# A nanobody against the replication initiator A N-terminal domain

The surface covered by this nanobody was mostly loops, flanked by bits of helix and strand, with an acidic stretch and a patch of leucine and proline. It belongs to a replication initiator A N-terminal domain-containing protein from Eubacteriales.

Target: MAFNYFYGKQADLYGFVRVPKLLMTEKMFDPISIDAKLLYGLLIDRMSMAKKNDWIDEENRVYVLYPIAEIQEDMGVSKKKAIACLADLEKFGLVEKKVRGLGLPNLLYIKNVTSAFN

Starting nanobody: EVQLVESGGGVVQPGGSLRLSCAASGFTFSSYMMSWVRQAPGKGPEWVSSIGKSGRWKLYADSVKGRFTISRDNSKNTLYLQMNSLRPEDTALYYCARDRISPREARLDYSSQGTLVTVSS

All structures were predicted, and every effect came from comparing those predictions, with nothing measured. Residues are numbered sequentially, without an antibody scheme. Each design was built on the best so far, the incumbent, and compared with it.

## 1. P103T

Binder P103 rested on target R61, its backbone hydrogen-bonded to target K98. P103T left the predicted interaction essentially undisturbed. Threonine kept both contacts and added target E59 and Y109, to no evident advantage, so the starting nanobody remained the incumbent.

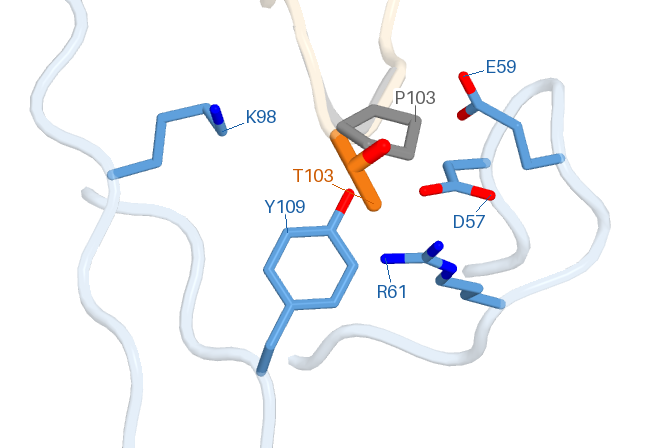
P103T, old side chain gray and new orange, with target E59, R61, K98 and Y109 in blue. Only one of the repeated predictions is pictured each time, with dashes for its possible hydrogen bonds; the discussion ignores those that don't recur across predictions.

## 2. L59K+P103L

Binder L59 lay against target P105, and binder P103 against target R61. With L59K+P103L, predicted affinity stayed about where it was. Lysine traded that packing for a salt bridge to target E70, while leucine reached target Y109. Gains and losses may have cancelled.

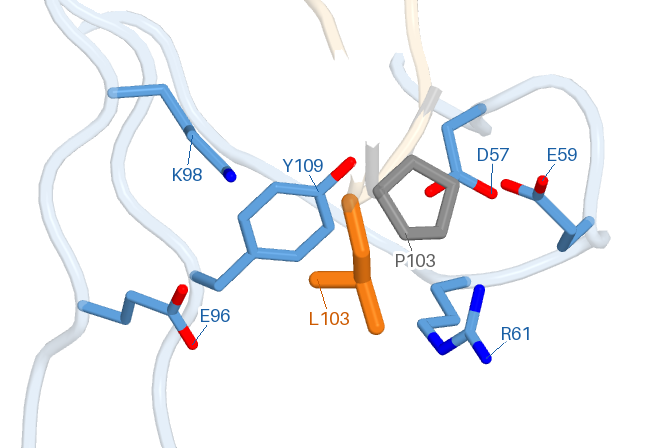
P103L beside target R61, K98 and Y109.

## 3. W57R+L108W

Binder W57 touched target W55, and binder L108 touched target L104. The W57R+L108W variant was predicted to bind far less strongly than the incumbent. No reliable complex emerged. Lost aromatic packing or crowding by the new tryptophan could each have been responsible.

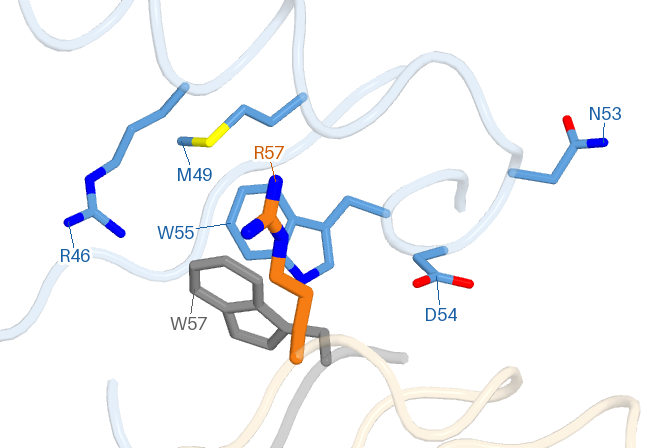
W57R near target R46, N53 and W55.

## 4. K53S+L108W

Binder K53 leaned on target D54 and hydrogen-bonded to the backbone of target I56; binder L108 met target L104. Modelled binding of K53S+L108W was far weaker than the incumbent's, with no dependable placement. L108W was the suspect common to this design and the last, though it was never tried alone.

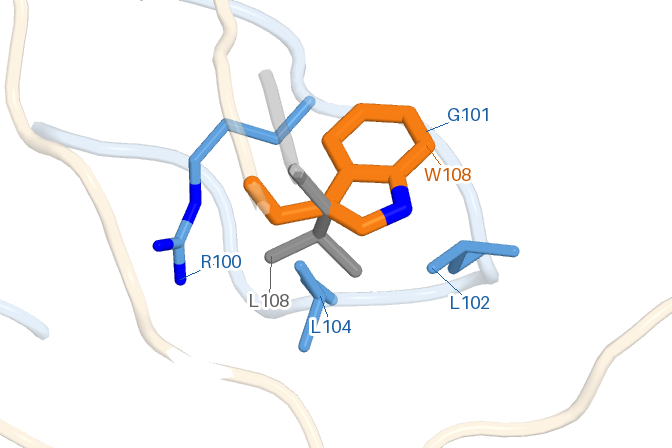
L108W beside target L102 and L104.

## 5. L59Q+D99T

Binder L59 covered target P105, while binder D99 formed a salt bridge with target R100. For L59Q+D99T, predicted binding strength shrank sharply. The binder's position became uncertain, plausibly through loss of the charge pair, the nonpolar contact, or both.

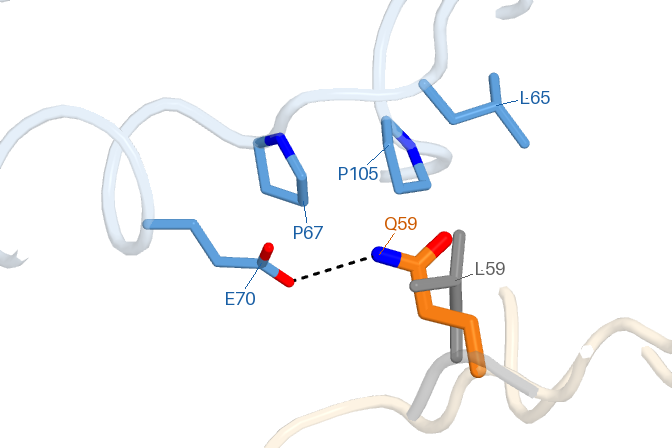
L59Q near target L65, P67 and P105.

## 6. R100D

The binder's own R100 lay along target E58 and formed a salt bridge with it. Due to R100D, the predicted interaction was undermined. There was no trustworthy structure to inspect, but an aspartate facing a glutamate would be expected to repel it.

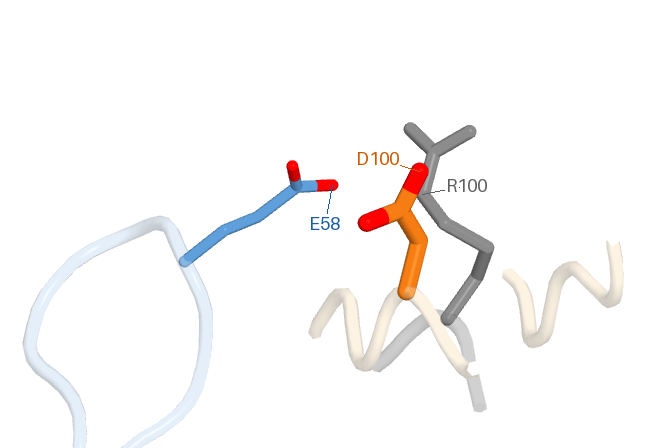
Binder R100D opposite target E58.

## 7. A106F

Binder A106 sat against target R100. With A106F, computed affinity held about level. Phenylalanine also reached target L102 and L104, but binder S54 lost its hydrogen bonds to target D54 as nearby contacts shifted, perhaps offsetting the extra packing.

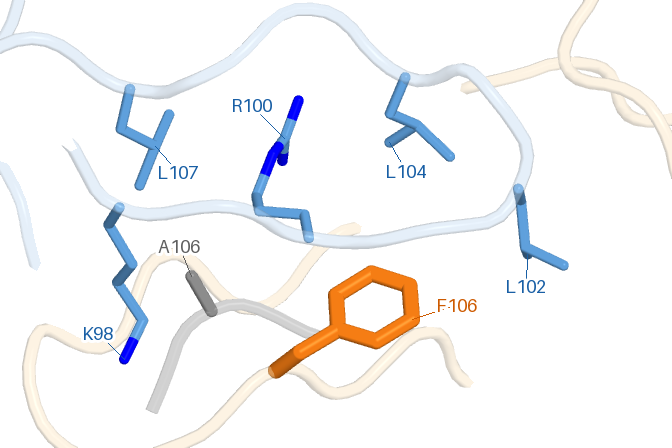
A106F beside target R100, L102 and L104.

## 8. W57A+R100D

Binder W57 contacted target W55, and binder R100 paired with target E58. The W57A+R100D variant bound far less strongly than the incumbent in the prediction, and could not be placed reliably. The drop exceeded that of R100D alone, suggesting that the tryptophan's packing mattered.

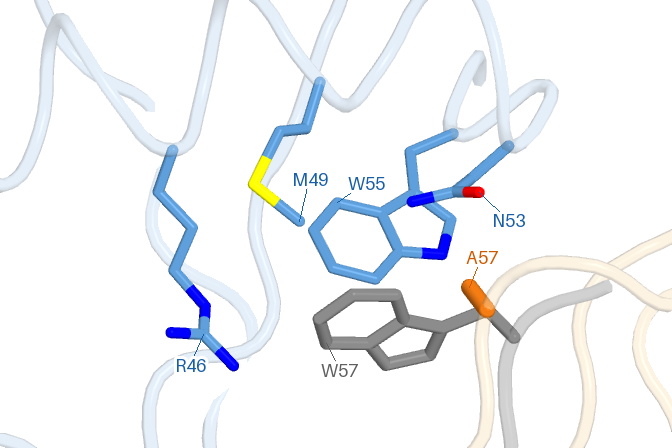
W57A near target M49, N53 and W55.

## 9. I101P+S102Y

Binder I101 nestled among target D57, Y63 and L107 and shared a backbone hydrogen bond with target E58; binder S102 only grazed the target. Predicted binding of I101P+S102Y was far weaker than the incumbent's, with no credible arrangement. Proline cannot donate a backbone hydrogen bond, and tyrosine may have been too bulky; either could explain it.

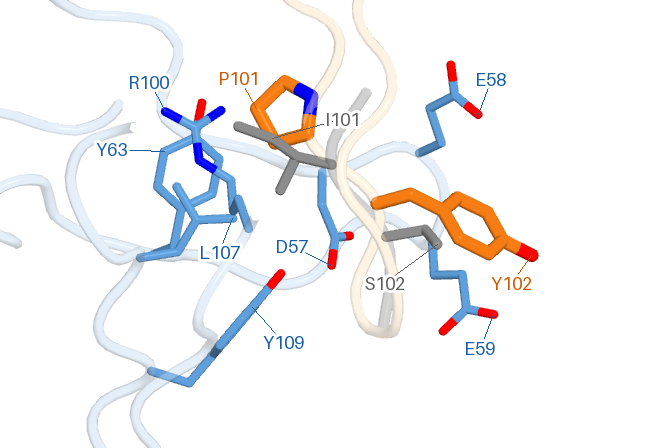
I101P+S102Y among target D57, E58, Y63 and L107.

## 10. R100F

This substitution again removed the binder arginine paired with target E58. For R100F, predicted binding strength persisted. Phenylalanine still lay against E58, which suggested that the salt bridge was dispensable if packing remained.

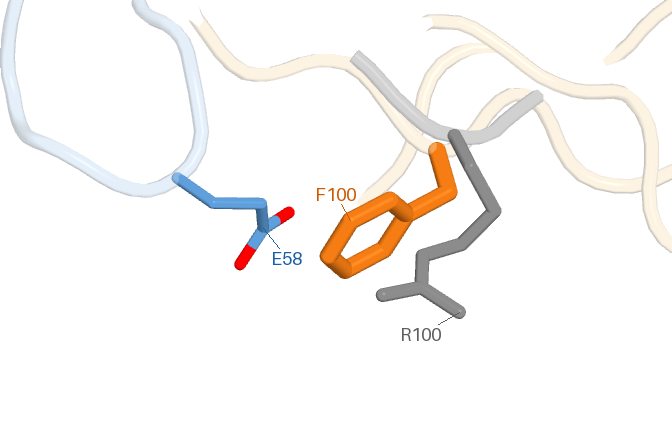
Binder R100F opposite target E58.

## 11. R56H

Binder R56 only brushed target K52. R56H left the modelled interaction about as it was. Histidine found no steady partner, consistent with a position that contributed little here.

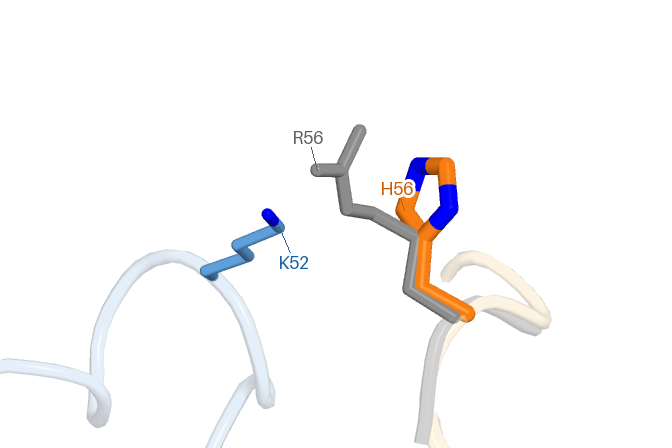
R56H near target K52.

## 12. S54R+P103L

Binder S54 hydrogen-bonded to target D54, and binder P103 met target R61 and K98. With S54R+P103L, predicted affinity hardly moved. Arginine formed a salt bridge with target D54, and leucine added target E59 and Y109, but binder K53 lost its bond to target I56. The new contacts brought no clear gain, and the starting nanobody was still the incumbent.

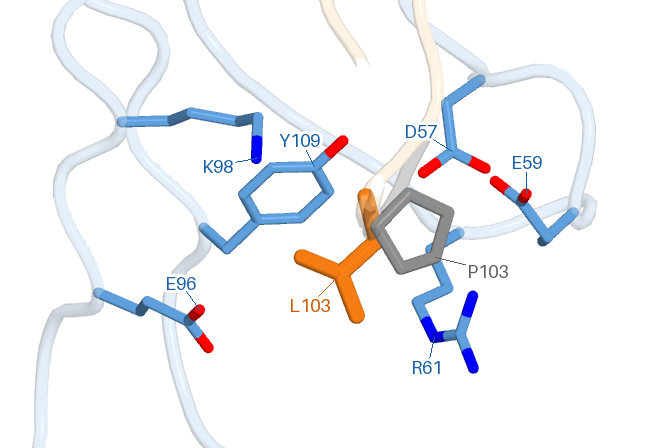
P103L beside target E59, R61 and Y109.

## 13. K53S+P103Y

Binder K53 engaged target D54 and I56, and binder P103 engaged target R61 and K98. The K53S+P103Y variant was predicted to bind more strongly, and became the incumbent. Serine hydrogen-bonded to target D54. Tyrosine spread across target R61, E96, K98 and Y109 and hydrogen-bonded to E96, while binder S102 gained a bond to target E59. A ring with a polar tip seemed to suit this charged patch, though the two substitutions were not separated.

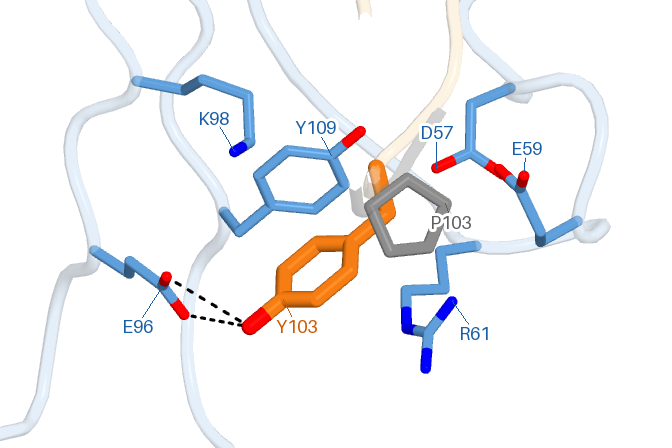
P103Y among target R61, E96, K98 and Y109.

## 14. S102H

Binder S102 now hydrogen-bonded to target E59. Computed binding of S102H was far weaker than the incumbent's, and no convincing complex formed. Together with the earlier tyrosine here, this suggested too little room for a ring.

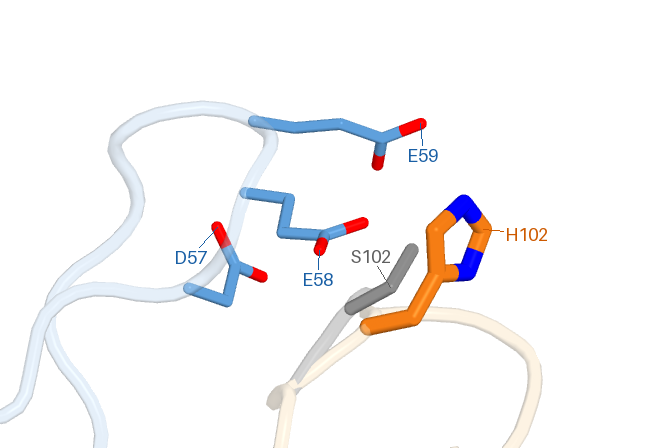
S102H beside target D57, E58 and E59.

## 15. Y103R

Binder Y103 covered target R61, E96, K98 and Y109. For Y103R, predicted binding strength shrank. Arginine kept backbone bonds to target E59 and K98, but lost the E96 bond and much of the packing. It also brought positive charge close to target R61, a likely penalty that proline, threonine and leucine had avoided.

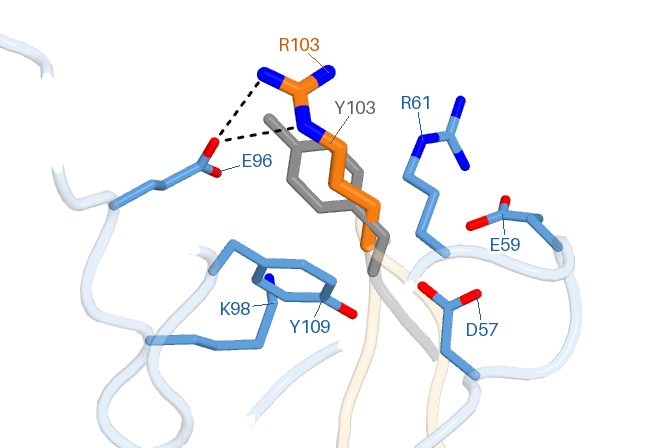
Y103R near target E59, R61 and E96.

## 16. R100I+A106S

Binder R100 paired with target E58, while binder A106 touched the target's R100. Due to R100I+A106S, the predicted interaction was reinforced, and both substitutions were carried forward. Each new residue kept its predecessor's packing partner, although the salt bridge was gone. Binder W57 also settled against target D54, and binder S102 against target E58. The fit may have tightened, but the contacts did not show which substitution was responsible.

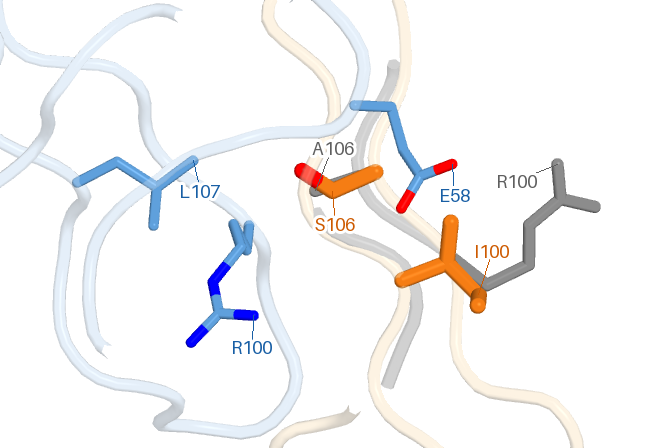
Binder R100I+A106S with target E58, R100 and L107.

## 17. M33H

Binder M33 rested on target L65. With M33H, predicted affinity rose, giving a new incumbent. Histidine lay against target D54 and hydrogen-bonded to its backbone and to target Y63. Binder S54 lost its bonds to target D54, while binder R56 and W57 gained contacts with target K52 and N53, respectively. The polar ring probably satisfied partners that methionine could not.

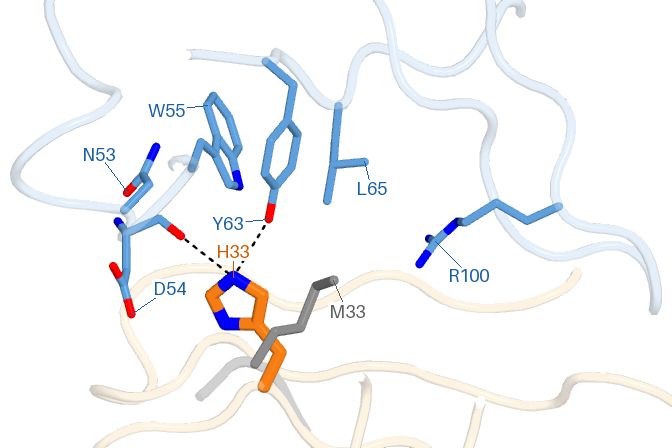
M33H among target D54, Y63 and L65.

## What the predictions favored

The best design carried M33H+K53S+R100I+P103Y+A106S. It was predicted to bind far better than the starting nanobody, with a confidently modelled interface.

Final nanobody: EVQLVESGGGVVQPGGSLRLSCAASGFTFSSYHMSWVRQAPGKGPEWVSSIGSSGRWKLYADSVKGRFTISRDNSKNTLYLQMNSLRPEDTALYYCARDIISYRESRLDYSSQGTLVTVSS

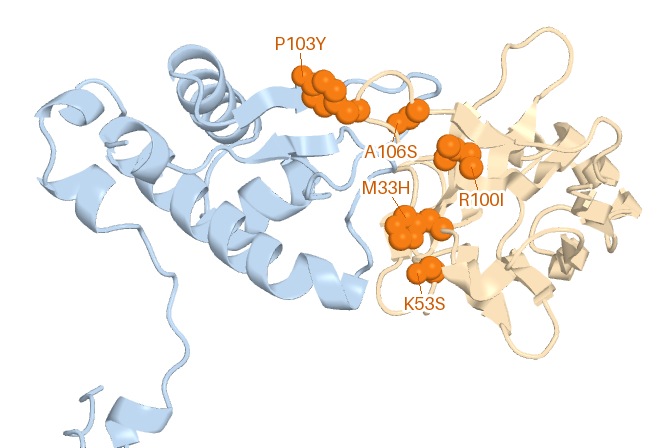
The final complex, target pale blue and binder pale orange, with substituted side chains as orange spheres.

Along the target's acidic loop, the predictions favored hydrogen bonding and packing over added positive charge: binder histidine at 33, small serines at 53 and 102, and isoleucines at 100 and 101. Binder tyrosine at 103 suited the patch around target E96 and Y109. Of the retained substitutions, only M33H was shown to help alone.

The best model also kept binder W47, L59 and L108 on the nonpolar patch around target L104 and P105, binder W57 on target W55, and binder D99 and S106 against target R100.

The predictions argued against an acid at binder position 100, a ring at 102 and arginine at 103. With less certainty, because the substitutions came in pairs, they also disfavored proline at 101, tryptophan at 108, removing W57, and the combination L59Q+D99T.